A nanobody against a PurC-like domain

The target is a purine catabolism PurC-like domain-containing protein from Pseudomonadota, possibly a single domain of it. The site combines an aromatic-rich patch, a helix bearing both charged and nonpolar side chains, and neighboring loops.

Target sequence: MPLRISDIVNLPELRTRIFAGSKGIHNTLSWAHVCELSDPTEWLGEGHLLMTTGIGIPKKPKVQAKYIERLSQAGLAGMMIGENMQAPEDLSALAEAAEKFNFPILMTEYGVPFASVTRAVYDAERQ

Starting nanobody: QVQLQESGGGLVQAGGSLRLSCVASGRGSSIIDVVWFRQAPGKERKFVAAIYLDRTRYAESVKGRFTISRDNAKNTVHLQMNSLKPEDTAVYYCHSAGDDGQGAYWGKGTQVTVSS

A model of the two together, with the target as the first chain:
């Protein structure tokens, strides 16, 4: 049974919550990996969860909206932002775009290793 | 924590082959996922190939020429590069997710130079 974004939220050890785009919480998920590069869609796509410290998230609202649109159109299952890391202070445009495109954005508590999320996806896929 | 080290780069003529290795060490963690990137002079870092679970993924420019594989016993990922072209010239980096809450690991890179 394929893993979904909602399954990540429901694993207590991952301390992850939905931030925006909740209508996409049932998107199926086949891989989760971190990408801090400027254009994640070069190599991430369908069924992938983008994990980020936030450093690649644009600061300007219209650019944030376009960033979410691009991720959604590339088929990503969603994105996860590490709390209290490198994200811009104002993510309201990011969240608004996530709701528009049903693109789930998750927040994971600081200190939860990104490899733990990747391992959870890996373990589920091998079941 | 995981530490990544690339090796296998060098100078080769167009049409030749090289085999890159990415060795993970530290904390006993096995390599879960590995992504190879390359950076040509004056260019941004670009995706080359990934191995994750039982799957592989390749950039269009290298499909059919490069093969990524894993040796779990040696905690090593290989990138076999055949039919090399001058446009493959770059520093090649391996990249993996971090287990310490600080993001991800990059290797220091290995230079590949393909002469015409």
């Amino acid at each position: 049974m394929p893993l979904r974004i909602s399954d990540i939220v429901n694993l207590p050890e991952l301390r992850t919550r939905i931030f925006a785009g909740s209508k996409g919480i049932h998107n199926t998920l086949s891989w989760a990996h971190v990408c801090e590069l400027s254009d994640p869609t070069e190599w991430l796509g369908e069924g992938h969860l983008l994990m980020t410290t936030g450093i690649g998230i644009p600061k300007k609202p219209k650019v944030q909206a376009k960033y979410i649109e691009r991720l959604s159109q590339a088929g990503l299952a969603g994105m996860m932002i590490g709390e209290n890391m490198q994200a811009p202070e104002d993510l309201s445009a990011l969240a608004e775009a996530a709701e528009k495109f049903n693109f789930p954005i998750l927040m994971t508590e600081y200190g939860v290793p990104f490899a733990s999320v990747t391992r959870a996806v890996y373990d589920a896929e091998r079941q | 924590q995981v530490q990544l080290q690339e090796s296998g780069g060098g100078l080769v003529q167009a049409g030749g082959s090289l085999r890159l290795s990415c060795v993970a060490s530290g904390r006993g963690s096995s390599i879960i996922d590995v992504v190879w990137f390359r950076q040509a002079p004056g260019k941004e870092r670009k995706f080359v190939a990934a191995i994750y679970l039982d799957r592989t993924r390749y950039a269009e420019s290298v499909k059919g020429r490069f093969t990524i594989s894993r040796d779990n016993a040696k905690n090593t990922v290989h990138l076999q590069m055949n039919s090399l072209k001058p446009e493959d010239t770059a520093v090649y980096y391996c990249h993996s997710a971090g287990d310490d809450g600080q993001g991800a690991y990059w290797g220091k890179g290995t230079q590949v130079t393909v002469s015409s």

Residues are numbered sequentially along each chain, without antibody conventions. All structures and binding effects are computed, and none has been tested experimentally. Each round changes the nanobody and compares the result with the best design so far, the incumbent.

Round 1 puts glutamate in place of Asp33, phenylalanine in place of Leu53, tyrosine in place of Asp100 and glutamate in place of Gly101. The binder is predicted to hold the target more firmly. Leu53 met the target's Tyr122 and Glu125, whereas Phe53, in CDR2, spans Trp31, Thr118, Arg119 and Tyr122, a broad surface that plausibly suits a flat ring. In CDR1, the hydrogen bond from position 33 moves from target Trp31 to His33. The two CDR3 changes make little contact. All four carry forward.

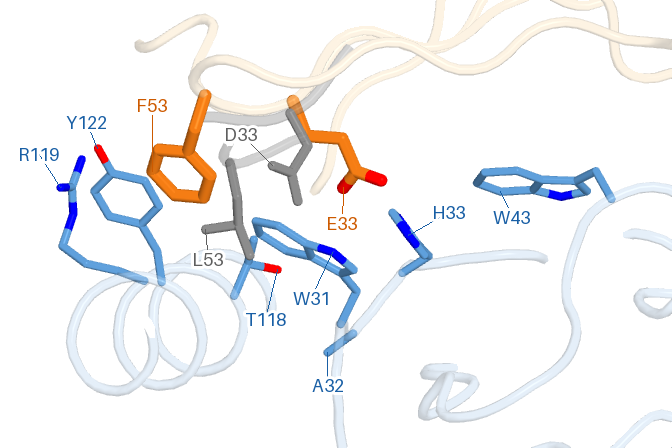
Glu33 and Phe53 near target Trp31, His33 and Tyr122, with old side chains gray, new ones orange and target residues blue. These views use one predicted model apiece and draw its polar contacts as dashes; the text goes by what most predictions agree on, which may be fewer bonds.

Round 2 puts phenylalanine in place of each of Val35, Tyr52, Gly98 and Tyr100. Predicted affinity is much lower than the incumbent's. Phe35 and Phe100 add packing, but position 98 loses its backbone hydrogen bond to target Ala115, and the binder's Phe47 loses one to target Glu42. The added bulk may disturb the fit.

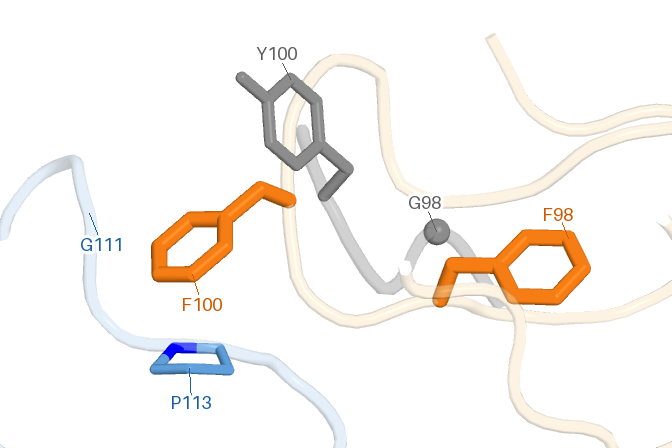
Phe98 and Phe100 with target Gly111 and Pro113, the old binder overlaid on the new pose.

Round 3 tries tyrosine in place of Glu33 and leucine in place of Phe53. The pair is likely to be very detrimental to binding. It removes the carboxylate that bonds to target His33 and the ring lying against Trp31 and Tyr122, but the model finds no reliable placement, so new contacts cannot be read.

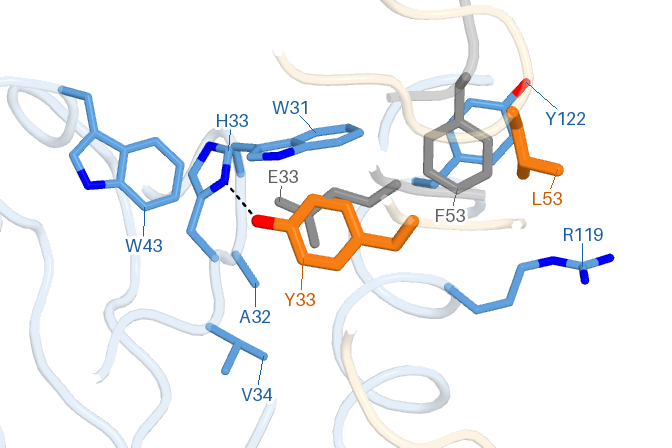
Tyr33 and Leu53 with target Trp31, His33 and Tyr122.

Round 4 introduces phenylalanine in place of Tyr52, lysine in place of Arg55, phenylalanine in place of His95 and arginine in place of Asp99. In the model, this appears to compromise binding. Phe52 keeps target Trp31 but loses His33. Lys55 retains neither arginine's packing on Trp31 nor its salt bridge to target Glu125, suggesting that positive charge alone is insufficient. Contacts at 95 and 99 stay the same.

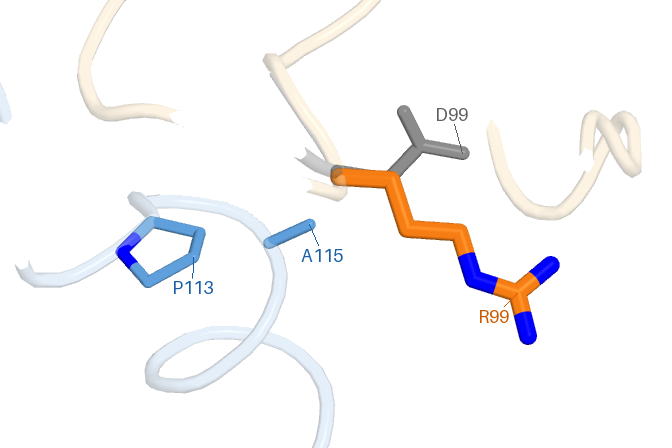
Arg99 with target Pro113 and Ala115.

Round 5 places two changes in CDR3, isoleucine in place of Ala97 and aspartate in place of Gly98. Predicted affinity is gained. Alanine only grazed the target's Val34, Phe114 and Ala115, while isoleucine packs against Val34 and Ala115, probably filling nonpolar space. The design improves even though position 98 gives up its backbone bond to Ala115, and both changes are kept.

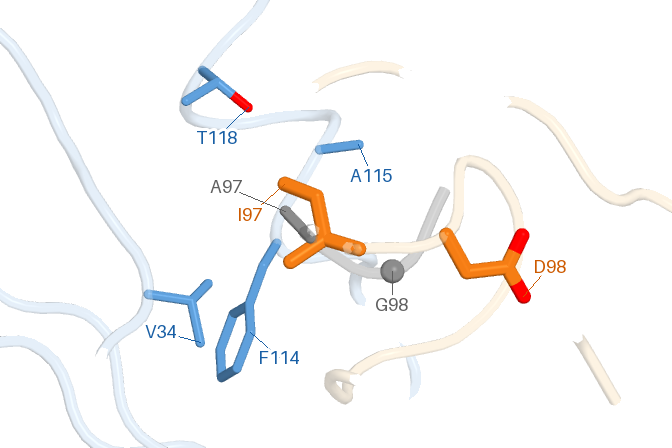
Ile97 and Asp98 with target Val34, Phe114 and Ala115.

Round 6 has isoleucine in place of Val35, asparagine in place of Asp54, leucine in place of Ile97 and phenylalanine in place of Tyr100. The modeled grip is much weaker. Ile35 and Leu97 keep their predecessors' partners, so local contacts explain little. Elsewhere, the binder's Phe47, Phe53 and Arg55 lose target Glu42, Thr118 and Trp31, respectively.

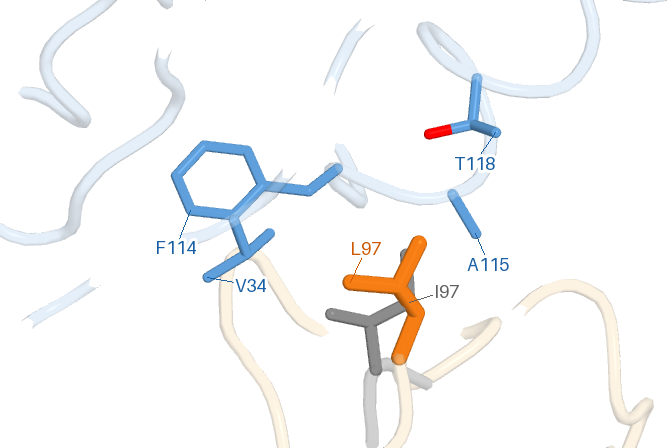
Leu97 with target Val34, Phe114 and Ala115.

Round 7 brings valine in place of Ile32, histidine in place of Glu101, proline in place of Gln102 and serine in place of Ala104. Computed affinity is higher. Val32 packs on target Ala115, where isoleucine only brushed Arg119. Pro102 trades glutamine's wider contacts, including hydrogen bonds to the target backbone, for packing on Tyr110 and Gly111, and it may stiffen CDR3. Ile97 now reaches target Phe114, while His101 and Ser104 remain peripheral. This becomes the incumbent.

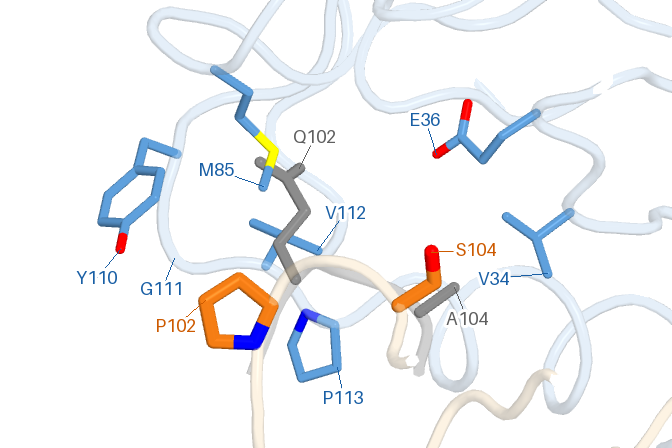
Pro102 and Ser104 with target Val34, Glu36, Tyr110 and Gly111.

Round 8 uses lysine in place of Arg57, valine in place of Ile97, histidine in place of Tyr100 and alanine in place of Ser104. The set is expected to harm binding. Lys57 still bonds to the backbone of target Trp43, but lacks arginine's packing on that residue and its bond to His33. The shorter Val97 misses target Ala115. Either loss could contribute.

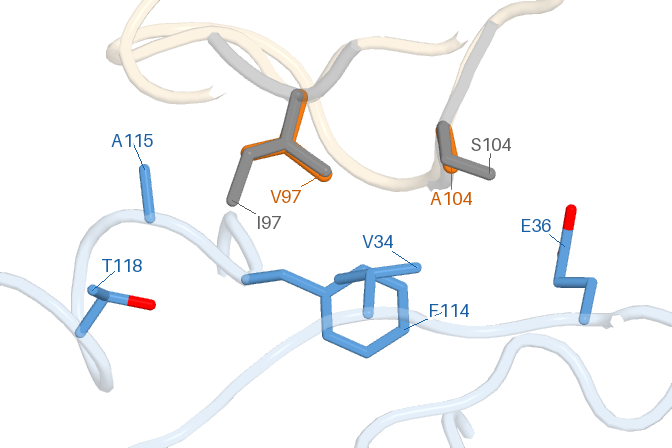
Val97 and Ala104 with target Val34, Glu36 and Ala115.

Round 9 puts tryptophan in place of Tyr52 and leucine in place of Gly103. Modeled binding appears to suffer greatly. Trp52 keeps target Trp31 but loses His33, and the binder's Ala50 leaves target Trp43. Leu103 adds no substantial contact and may restrict a loop that needs glycine's flexibility.

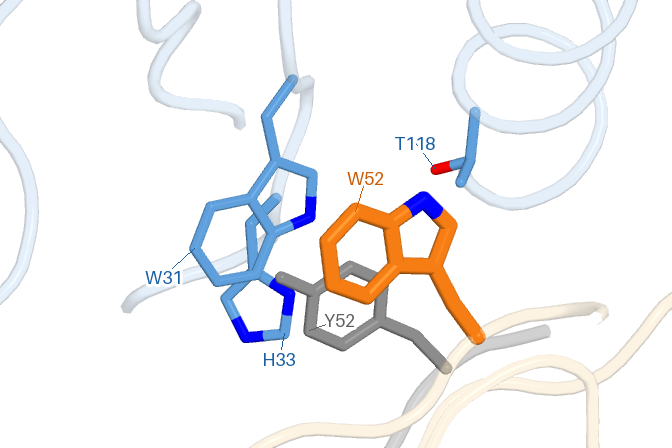
Trp52 with target Trp31, His33 and Thr118.

Round 10 tests methionine in place of Phe53, glutamate in place of Arg55, histidine in place of Arg57 and serine in place of Tyr100. Much predicted affinity is lost. Of phenylalanine's target partners, Met53 keeps only Tyr122. Glu55 ends the salt bridge with target Glu125 and may repel it, while His57 lacks arginine's hydrogen bonds to target His33 and Trp43.

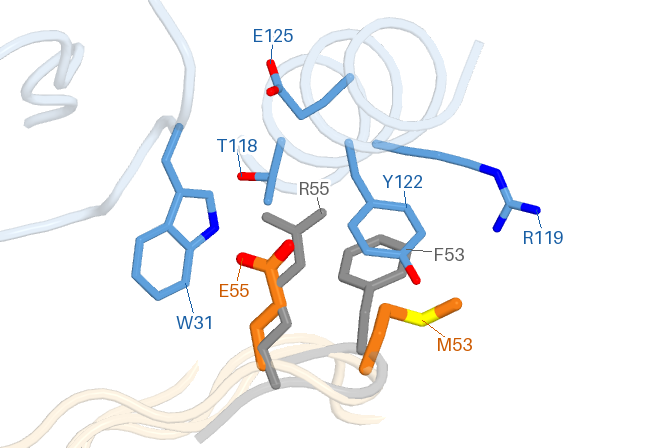
Met53 and Glu55 with target Trp31, Tyr122 and Glu125.

Round 11 has tryptophan in place of Glu33, tyrosine in place of Arg55, methionine in place of Ile97 and glutamine in place of Asp99. The binder is predicted to hold less firmly. Trp33 packs on target Ala115 and Arg119, and Met97 extends to Thr118. However, the bond to target His33 disappears, as do the salt bridges from Arg55 to Glu125 and Asp99 to Arg119. Extra packing seems a poor exchange for these polar pairings.

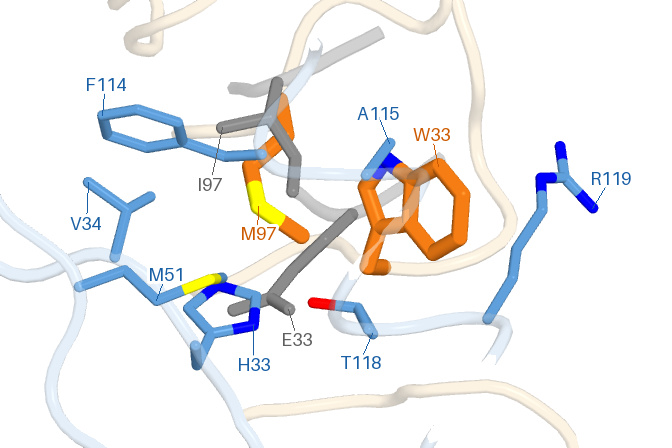
Trp33 and Met97 with target His33, Ala115, Thr118 and Arg119.

Round 12 introduces isoleucine in place of Tyr52, tryptophan in place of Phe53, threonine in place of Asp54 and glutamine in place of Pro102. Computed affinity is far lower. Trp53 and Thr54 gain hydrogen bonds to target Thr118 and Tyr122, and Gln102 moves to target Met85 and Phe114. Yet position 53 leaves target Trp31 and Glu33 loses its bond to His33, so the new contacts may come at the expense of better ones.

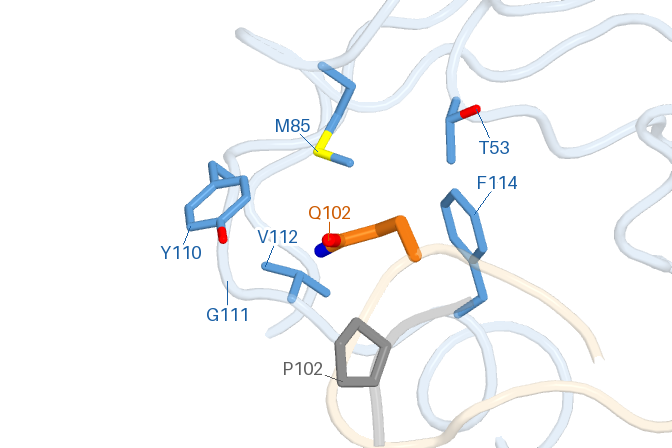
Gln102 with target Met85, Tyr110 and Phe114, the old binder overlaid on the new pose.

Round 13 puts leucine in place of Phe53 and proline in place of Ile97. The changes are likely to be strongly detrimental. The binder shifts on the site, with Leu53 losing target Thr118 and Arg119, and Pro97 exchanging target Phe114 for Thr118. Both arginines of CDR2 also lose packing on the target's tryptophans.

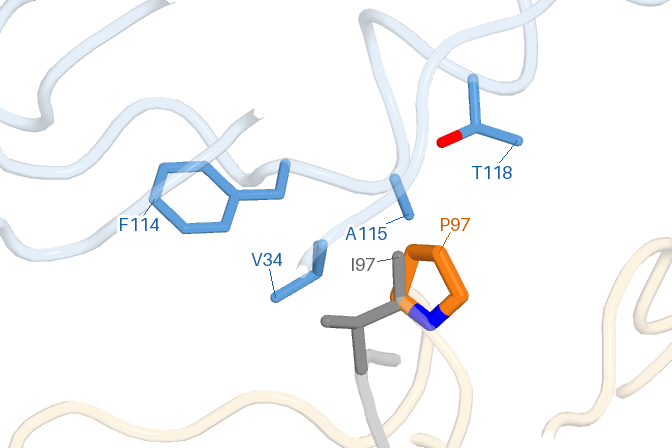
Pro97 with target Val34, Phe114, Ala115 and Thr118.

Round 14 tries leucine in place of Glu33, tyrosine in place of Phe53, phenylalanine in place of Tyr100 and valine in place of Gly103. Predicted binding appears severely compromised. Leucine's side chain cannot hydrogen-bond to target His33, but with no dependable model of the complex, the cause remains uncertain.

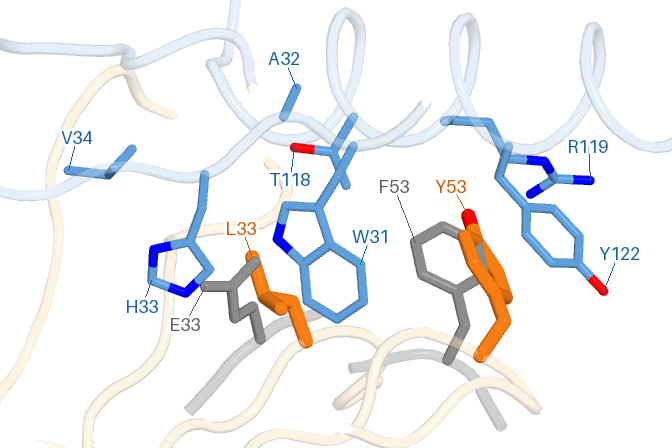
Leu33 and Tyr53 with target Trp31, His33 and Tyr122.

Round 15 puts aspartate in place of Glu33 and valine in place of Phe53. Predicted affinity falls sharply. Asp33 preserves the bond to target His33, whereas Val53 reaches only Tyr122, and Arg55 loses its salt bridge to target Glu125. The missing ring is the likelier cause, though it is not changed alone.

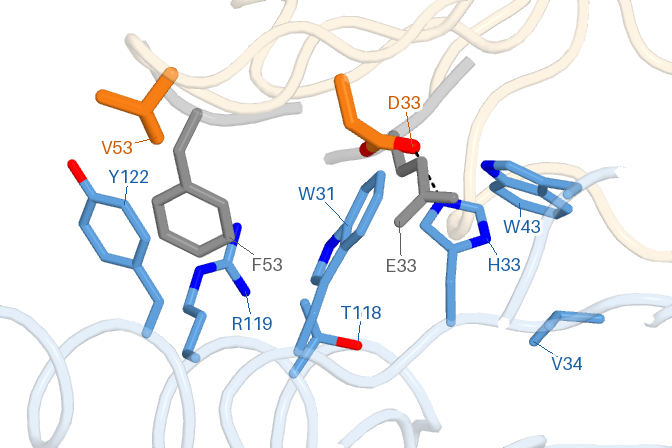
Asp33 and Val53 with target Trp31, His33 and Tyr122.

The best design is that of round 7, which includes the changes from rounds 1 and 5. Its interface is modeled with confidence, and its predicted binding is far better than the starting nanobody's.

Final sequence: QVQLQESGGGLVQAGGSLRLSCVASGRGSSIVEVVWFRQAPGKERKFVAAIYFDRTRYAESVKGRFTISRDNAKNTVHLQMNSLKPEDTAVYYCHSIDDYHPGSYWGKGTQVTVSS

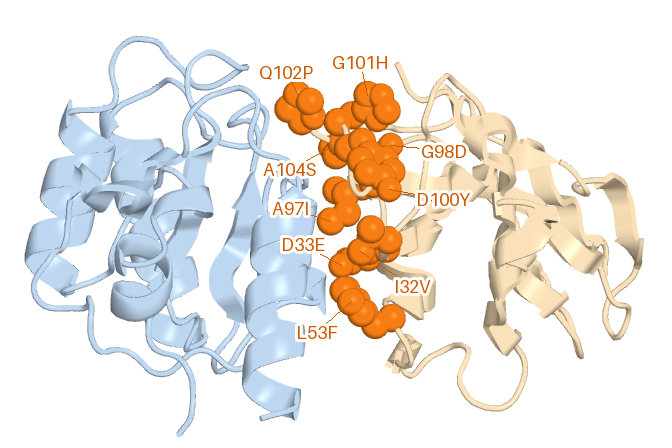
The final complex, with the target pale blue, the binder pale orange and side chains that differ from the start as orange spheres.

Because changes always come in groups, individual preferences are inferences. The predictions favor phenylalanine at binder position 53, covering target Trp31, Thr118, Arg119 and Tyr122, and tyrosine at 52, against Trp31 and His33. They favor isoleucine at 97 for the target's nonpolar Val34, Phe114 and Ala115, with valine at 32 and proline at 102 packing nearby. The binder's Val35, Phe37, Phe47 and Ala50 surround target Trp43.

The favored polar pairings, binder first, are Glu33 with His33, Arg55 with Glu125, Arg57 with His33 and the Trp43 backbone, and Asp99 with Arg119. The predictions discourage replacing Phe53 or Tyr52, even with other aromatics, exchanging the two arginines for lysine, enlarging Gly103, and giving up polar partners for extra bulk.